Q: The target is a nuclear transport factor 2 family protein: MQDAYEIQQVINTYSQAASIGDWDRAVGTYLPDGVWAIPHLGMTLDGAEAIRAALVQFMDTMDYVLQLNTPALVTVTGDTARATSSIRESGKTKGKLQAFEYLGMYEDELVRTAQGWRFSERVFRGIGTSHFPMESGEAH

The starting design is an 89-residue minibinder: MREVRIDIDVSIDYVLRYLEDYENKELKEKVKELLEEAKEIIEKNPDKYDLGVGLFFKIAILVMNLAPEEDEAVEELIRKYNRVLEEVE

Backbone model:
């Protein structure tokens, strides 16, 4: 119970920090040698510095991003844990009157440290994307 | 410490599946050619791997973030990144 709550807070911290461009706090949820994998893009980023660089690159194409996560399904085994959650991420492409939305799942591995739980690995599996105009151009 | 590993063929396949319903077949083929050229440049320039992978990744994201709108935006993206890729070599 207590561990699952703390793990949910780590996930919430990443989502909020990523949404406001606080890369130090977002990356701080990982171990220094943590891994971020994006299998549908064939990508694996080894280490907090590579993850930070990739986050900066993602955001270079966007004016803003908002990431919303679901409550996680958490399994704790001693000093390790697994968590799965769904992600809805919306943003705006720089220089365009266009918004986009990413839908996906995170499969997380975590380790208990002296400073709390930290991601050893996050795997993002994309489910779908959509686009819509900035203005209310679509009549409903 | 900082390592980015990419299976470029997996990425290209994903982008092309994303564009499966894109009506303009001609531009879709030009996007495919652009991504294949980026792949080739990465493979031919191992000393610039991080730069090449970064450029490939930006192209892929920008393509996937384009709405189904007029073809002009896709044409402009292709023109810009053909030039950028030439300068990597």
């Amino acid at each position: 119970m207590q561990d699952a709550y703390e793990i949910q807070q780590v996930i919430n911290t990443y989502s909020q920090a990523a949404s406001i461009g606080d890369w130090d706090r977002a990356v701080g949820t990982y171990l220094p040698d943590g891994v971020w994998a994006i299998p549908h893009l064939g990508m694996t980023l080894d280490g907090a510095e590579a993850i930070r660089a990739a986050l900066v690159q993602f955001m270079d194409t966007m004016d803003y991003v908002l990431q919303l996560n679901t409550p996680a399904l958490v399994t704790v085994t001693g000093d390790t844990a697994r968590a799965t959650s769904s992600i809805r991420e919306s943003g705006k492409t720089k220089g365009k009157l266009q918004a986009f939305e990413y839908l996906g799942m995170y499969e997380d591995e975590l380790v208990r440290t002296a400073q709390g739980w930290r991601f050893s690995e996050r795997v993002f599996r994309g489910i779908g994307t959509s686009h819509f105009p900035m203005e209310s151009g679509e009549a409903h | 410490m900082r390592e980015v590993r990419i299976d470029i063929d997996v990425s290209i396949d994903y982008v092309l599946r994303y564009l499966e319903d894109y009506e303009n077949k001609e531009l879709k083929e030009k996007v495919k050619e652009l991504l294949e050229e980026a792949k080739e440049i990465i493979e031919k320039n191992p000393d610039k791997y991080d730069l090449g992978v970064g450029l490939f990744f930006k192209i892929a994201i920008l393509v996937m973030n384009l709405a189904p709108e007029e073809d002009e935006a896709v044409e402009e993206l292709i023109r810009k990144y053909n030039r950028v890729l030439e300068e990597v070599e």

Where do they meet?

A: Every structure and effect here is a prediction, and none rests on a binding measurement. The binder's first strand pairs with target G42, T44 and D46. Its first helix lies against target H40, L41, T129 and H131, while its third helix and the following loop reach target M43, F58, T61, K96, Q98 and Y102. Each trial mutates the best design so far, called the parent.

Q: What do N65P and A67K do to the binder?

A: They cause a large predicted loss, so the parent stays. In the parent, N65 in the third helix hydrogen-bonds to target Y102 and H131, and the loop backbone at A67 to target Q98. The variant has no reliable pose. Proline may distort the helix, but the mutations are not tested separately.

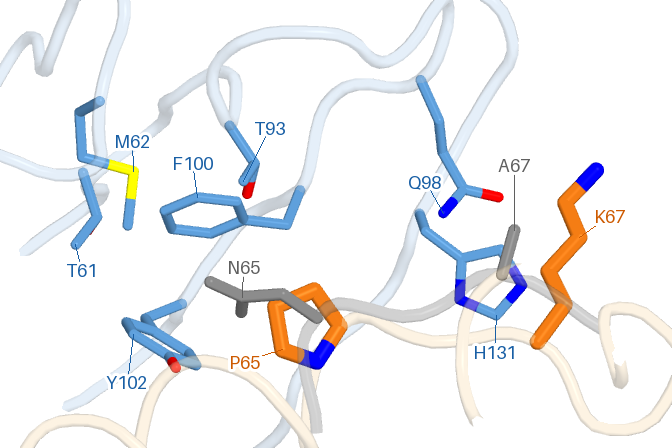
N65P and A67K near target Q98, Y102 and H131, with old side chains gray, new ones orange and target residues blue. Throughout, dashed lines are the polar contacts of just the one model drawn; the text goes by what most predictions agree on, which may be fewer bonds.

Q: What about F57W with A67P?

A: Predicted affinity is higher, and this becomes the parent. In the third helix, F57 touches target M43 and F58, whereas the larger tryptophan reaches I38 and M43. Proline trades the backbone hydrogen bond to target Q98 for packing and still meets H131. Better hydrophobic filling or a stiffer loop could be responsible.

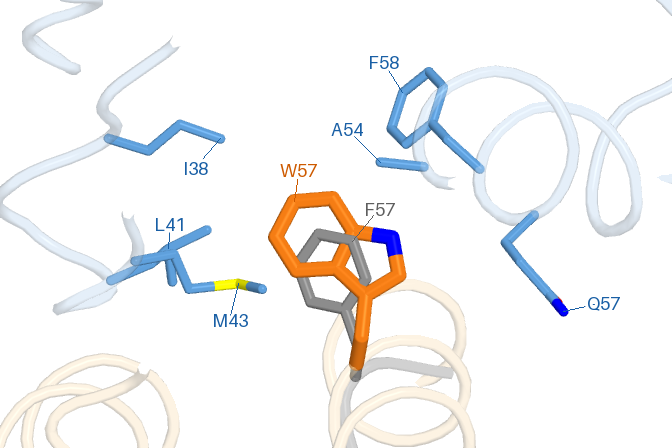
F57W among target I38, M43 and F58.

Q: And V4I with R5F?

A: Predicted binding is reduced. In the first strand, isoleucine rests against target L45 as valine does. Phenylalanine keeps the backbone bond to target T44 but cannot replace arginine's salt bridge with target D46, a plausible cause of the loss.

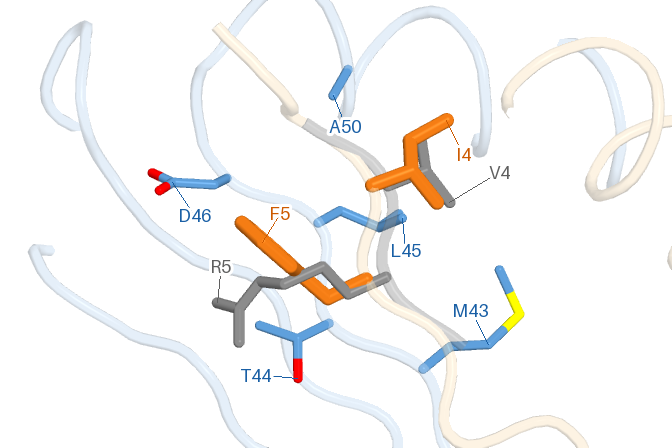
V4I and R5F beside target T44, L45 and D46.

Q: How do D7Q and E76W fare?

A: Predicted affinity is much lower. The parent's D7 pairs through its backbone with target G42, while E76, in the fourth helix, only grazes target K96. The variant cannot be placed confidently, so the cause is unclear.

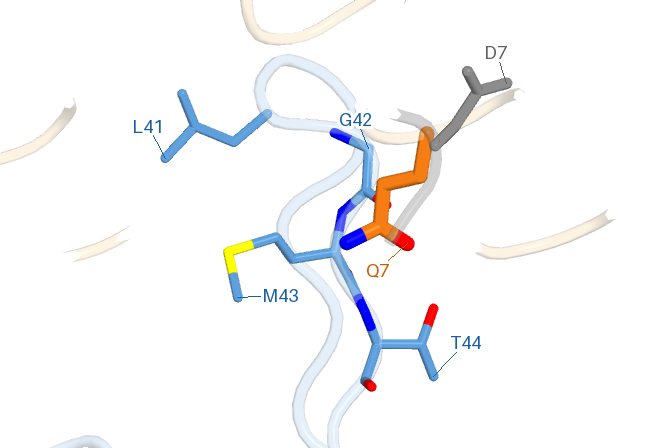
D7Q, overlaid on the parent's pose, near target G42 and M43.

Q: What happens with W57S and M64G?

A: The predicted loss is large. Serine hardly reaches target M43 and Q57, giving up tryptophan's packing, and the backbone bond from binder position 64 to target H131 disappears. Both mutations remove hydrophobic bulk, and glycine may also loosen the third helix.

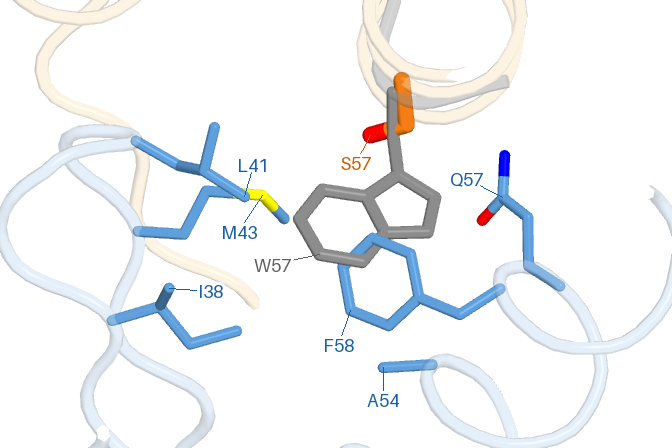
W57S with target I38, M43 and Q57.

Q: What comes of K58L and E70Y?

A: Predicted binding is sharply reduced, with no dependable pose. In the parent, K58 in the third helix forms a salt bridge with target D60, and loop residue E70 brushes target Q98. Replacing these charges with largely nonpolar groups may matter, though neither mutation is isolated.

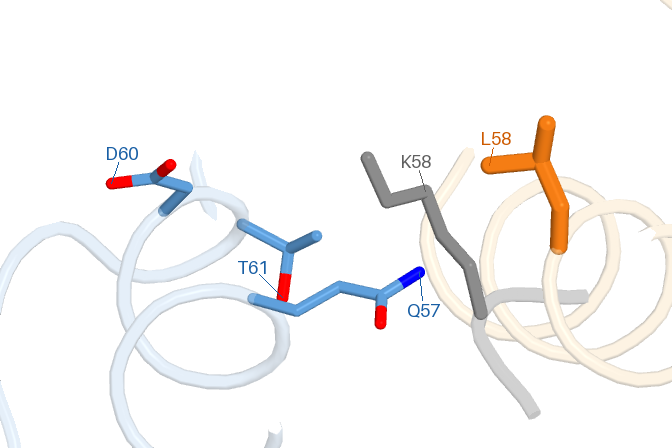
K58L near target Q57, D60 and T61.

Q: And S11A with P67A?

A: Predicted binding is essentially unchanged, and the parent is retained. A11, in the first helix, lacks serine's hydrogen bond to the backbone of target L41, and A67 touches target H131 but leaves Q98. New packing elsewhere, including binder Y18 against target T129, may compensate.

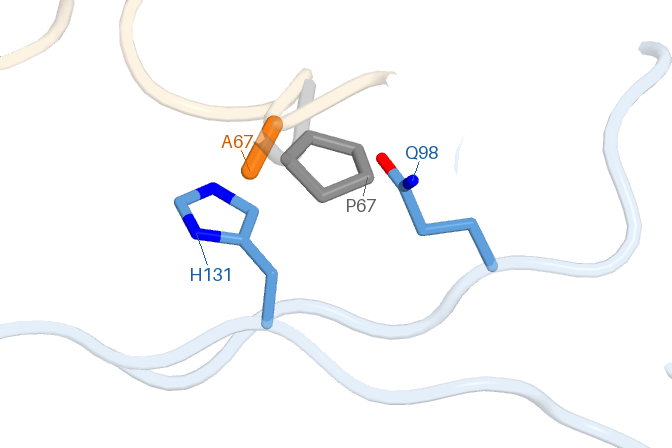
P67A beside target Q98 and H131.

Q: What do R5H and Y14Q give?

A: They give a large predicted loss. The parent's R5 bridges to target D46, and Y14, in the first helix, lies against target H40 and L41. Mostly neutral histidine and ringless glutamine probably fill those roles poorly, but the variant's pose is too uncertain to confirm that.

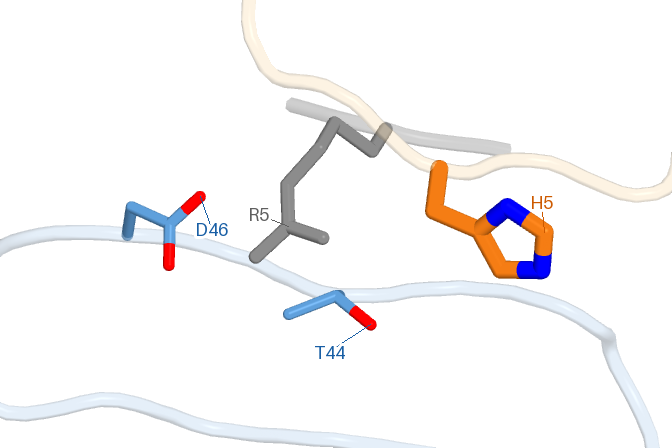
R5H, overlaid on the parent's pose, with target T44 and D46.

Q: How about R5V and P67D?

A: Predicted affinity is lower. Valine preserves backbone pairing with target T44 but drops the salt bridge to D46, again suggesting that arginine's side chain contributes. Aspartate only skims target K96 and Q98, whereas proline nestles against Q98 and H131.

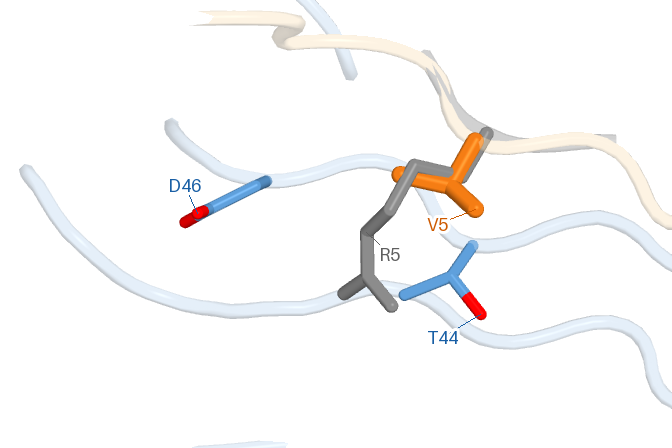
R5V beside target T44 and D46.

Q: What is the effect of N65Q with L66D?

A: Predicted binding is greatly reduced. The longer glutamine hydrogen-bonds to target T61 instead of Y102. In the loop, D66 gains a salt bridge with target K96 but loses the backbone bond to target H131, and binder Y18 also leaves that histidine. The new charge pair apparently cannot offset this rearrangement.

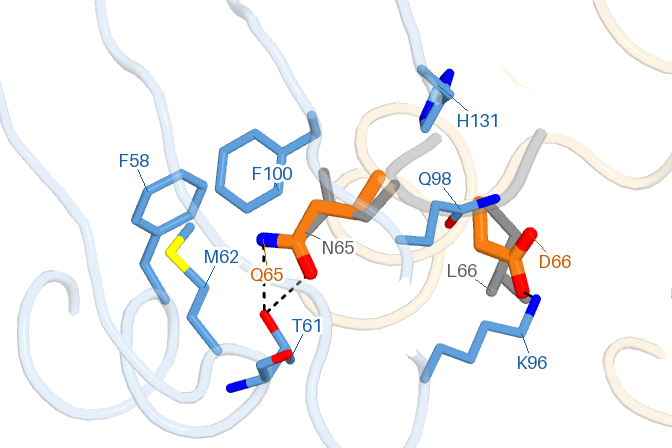
N65Q and L66D among target T61, K96, F100 and H131.

Q: And S11A with L66A?

A: This brings a predicted gain, and both mutations are carried forward. The alanines only brush target L41 and H131, where the parent makes hydrogen bonds. Elsewhere, binder W57 gains a hydrogen bond to the backbone of target A54, and binder M64 settles against target L41. Smaller side chains may let the helices sit differently.

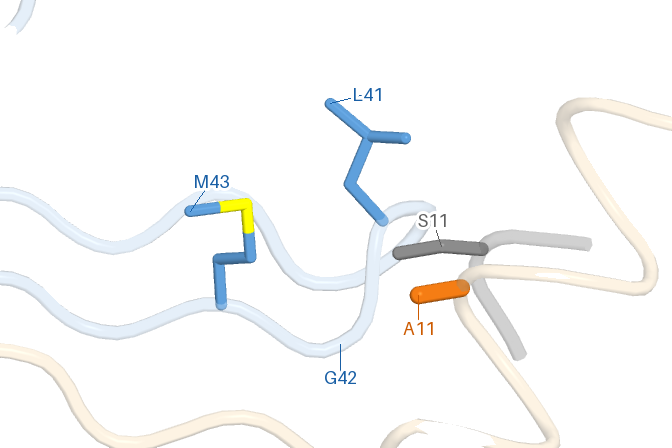
S11A near target L41, G42 and M43.

Q: What about M64R and E70D?

A: Predicted affinity is lower. Arginine leaves target L41 for F58 and Y102 and forms a salt bridge with target E89. The shorter D70 keeps glutamate's salt bridge to target K96 but loses its packing and its hydrogen bond to target Q98. Either the shorter reach or a charge among aromatic rings could be costly.

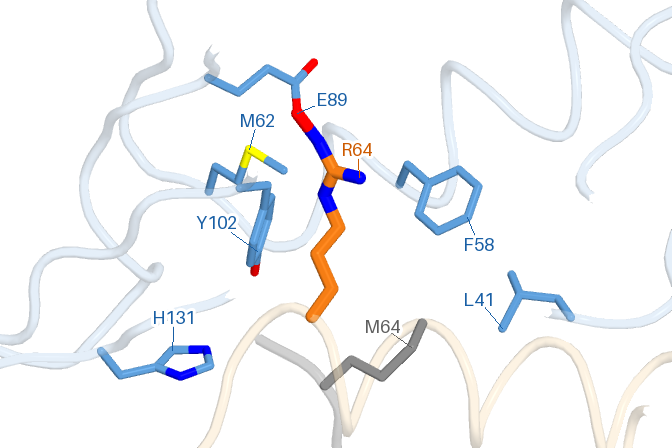
M64R among target L41, F58, E89 and Y102.

Q: How do E3H and V10T turn out?

A: The result is a predicted loss. H3, just before the first strand, keeps the backbone bond to target D46, and T10, in the first helix, still meets target G42. These contacts explain little, although binder W57 does lose its bond to target A54.

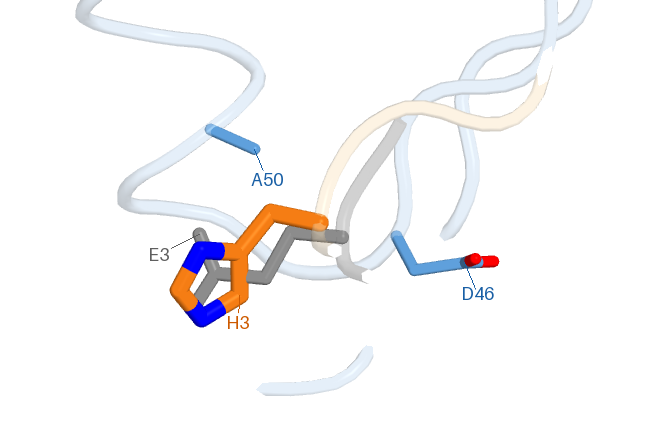
E3H beside target D46 and A50.

Q: What follows from D7T and A11I?

A: Predicted binding is much reduced, and no trustworthy pose emerges. In the parent, D7 pairs with target G42 and A11 lightly touches target L41. Branched side chains might crowd this stretch of the target.

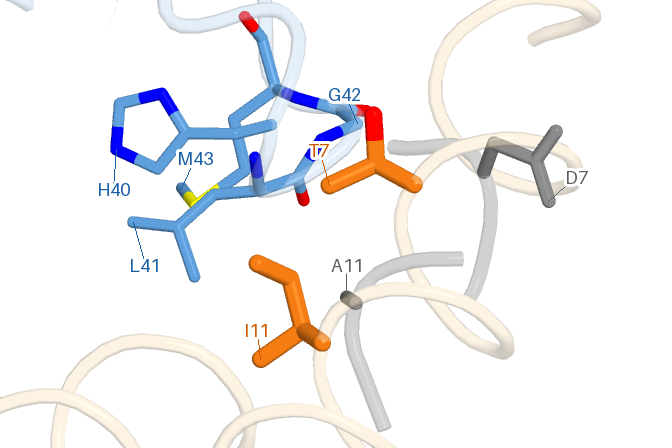
D7T and A11I, overlaid on the parent's pose, near target L41 and G42.

Q: And I6V with E70D?

A: Predicted affinity is far lower. In the first strand, valine still touches target M43, though with less bulk than isoleucine. D70 again keeps the bridge to target K96 and loses Q98. Both shortenings may hurt, but such modest contact changes do not fully explain the size of the loss.

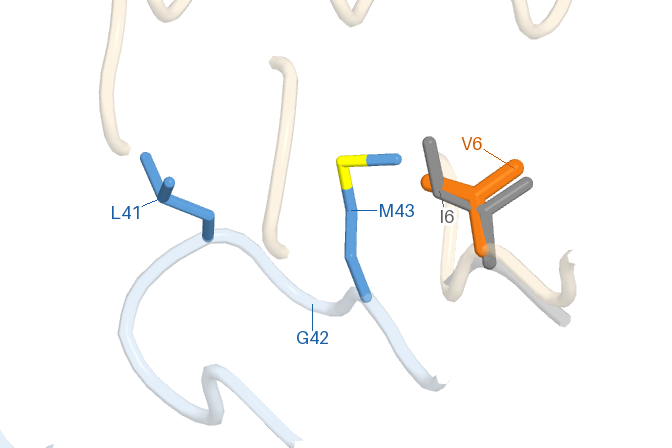
I6V beside target L41, G42 and M43.

Q: What do V4H and A66T do?

A: They produce a large predicted loss, without a credible pose. The parent's V4 lies against target L45, and A66 just reaches target H131. Polar histidine may be a poor partner for leucine, or threonine may crowd the loop.

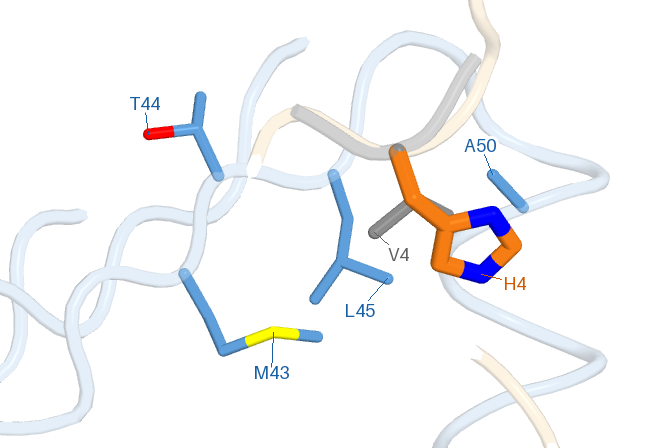
V4H near target M43, L45 and A50.

Q: How about E69S and R79E?

A: Predicted binding is improved, making this the parent. Neither loop position 69 nor position 79 in the fourth helix contacts the target steadily, before or after, so the effect is presumably indirect. Binder W57 now meets target F58, binder I61 meets target T61, and the backbone of binder M64 bonds to target Y102, while some other packing is lost.

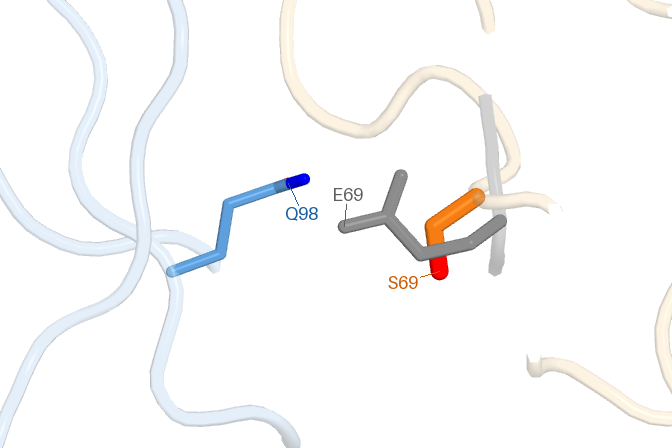
E69S with target Q98.

Q: What happens with E3K and A60Q?

A: Predicted binding is reduced. Lysine keeps the backbone bond to target D46 and removes a like-charge pairing with target E49. In the third helix, Q60 hydrogen-bonds to the backbone of target L41, where alanine has no steady contact. Both look helpful, but binder W57 and N65 leave target F58 and binder M64 loses its bond to target Y102, which may matter more.

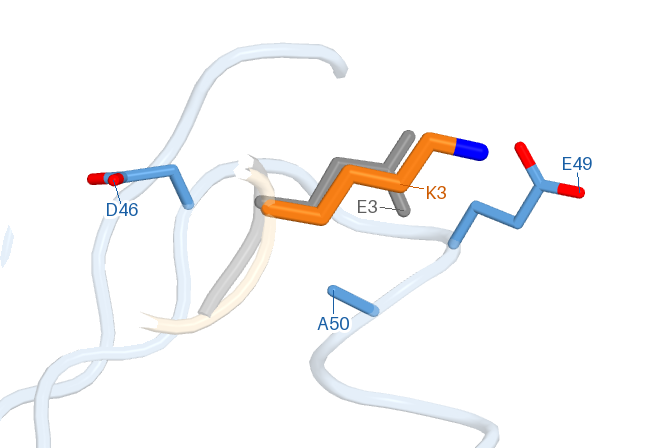
E3K near target D46, E49 and A50.

Q: And G54M with M64R?

A: The predicted loss is large. Position 54, in the third helix, makes no lasting target contact as either residue. Arginine again exchanges target L41 for packing against F58 and Y102, while binder W57 loses its bond to target A54 and binder N65 its bond to target T93. Arginine may disturb these neighbours, though it is never tested alone.

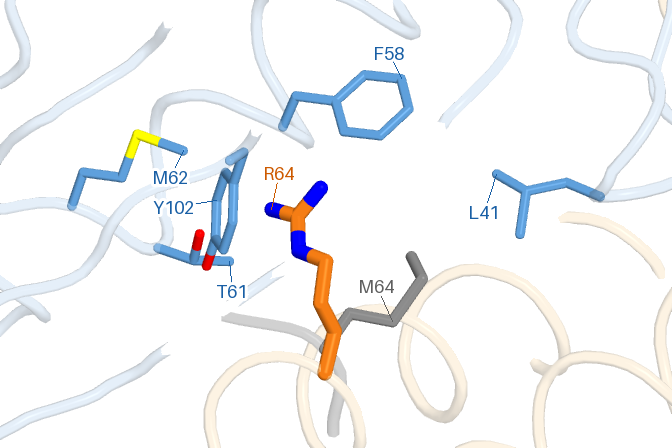
M64R among target L41, F58 and Y102.

Q: Which design is best overall?

A: The one carrying S11A, F57W, L66A, A67P, E69S and R79E, which has a confidently modelled interface and much higher predicted affinity than the start: MREVRIDIDVAIDYVLRYLEDYENKELKEKVKELLEEAKEIIEKNPDKYDLGVGLFWKIAILVMNAPPSEDEAVEELIEKYNRVLEEVE

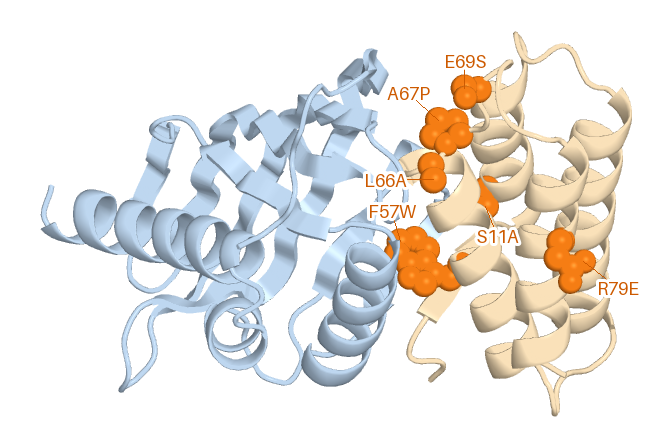
The final complex, with the target pale blue, the binder pale orange and the mutated side chains as orange spheres.

Q: What does this target want from a binder?

A: The predictions favor a strand that pairs with target G42, T44 and D46, with arginine at binder position 5 for the salt bridge to D46 and isoleucine at 6 against target M43. In the first helix, aromatic Y14 and Y18 cover target H40, L41, T129 and H131.

In the third helix, they favor hydrophobic bulk: W57 and I61 around target F58, and M64 against target L41. Asparagine at 65 supplies hydrogen bonds to target T61 and Y102. Small residues at binder positions 11 and 66 do well together, proline suits 67, and an acidic side chain, E72 in the best design, pairs with target K96.

The predictions disfavor variants that replace binder R5, D7 or N65, shrink I6, W57 or E70, or put arginine at 64, even where a new salt bridge appears. Because the mutations come in pairs, each single-position preference remains an inference.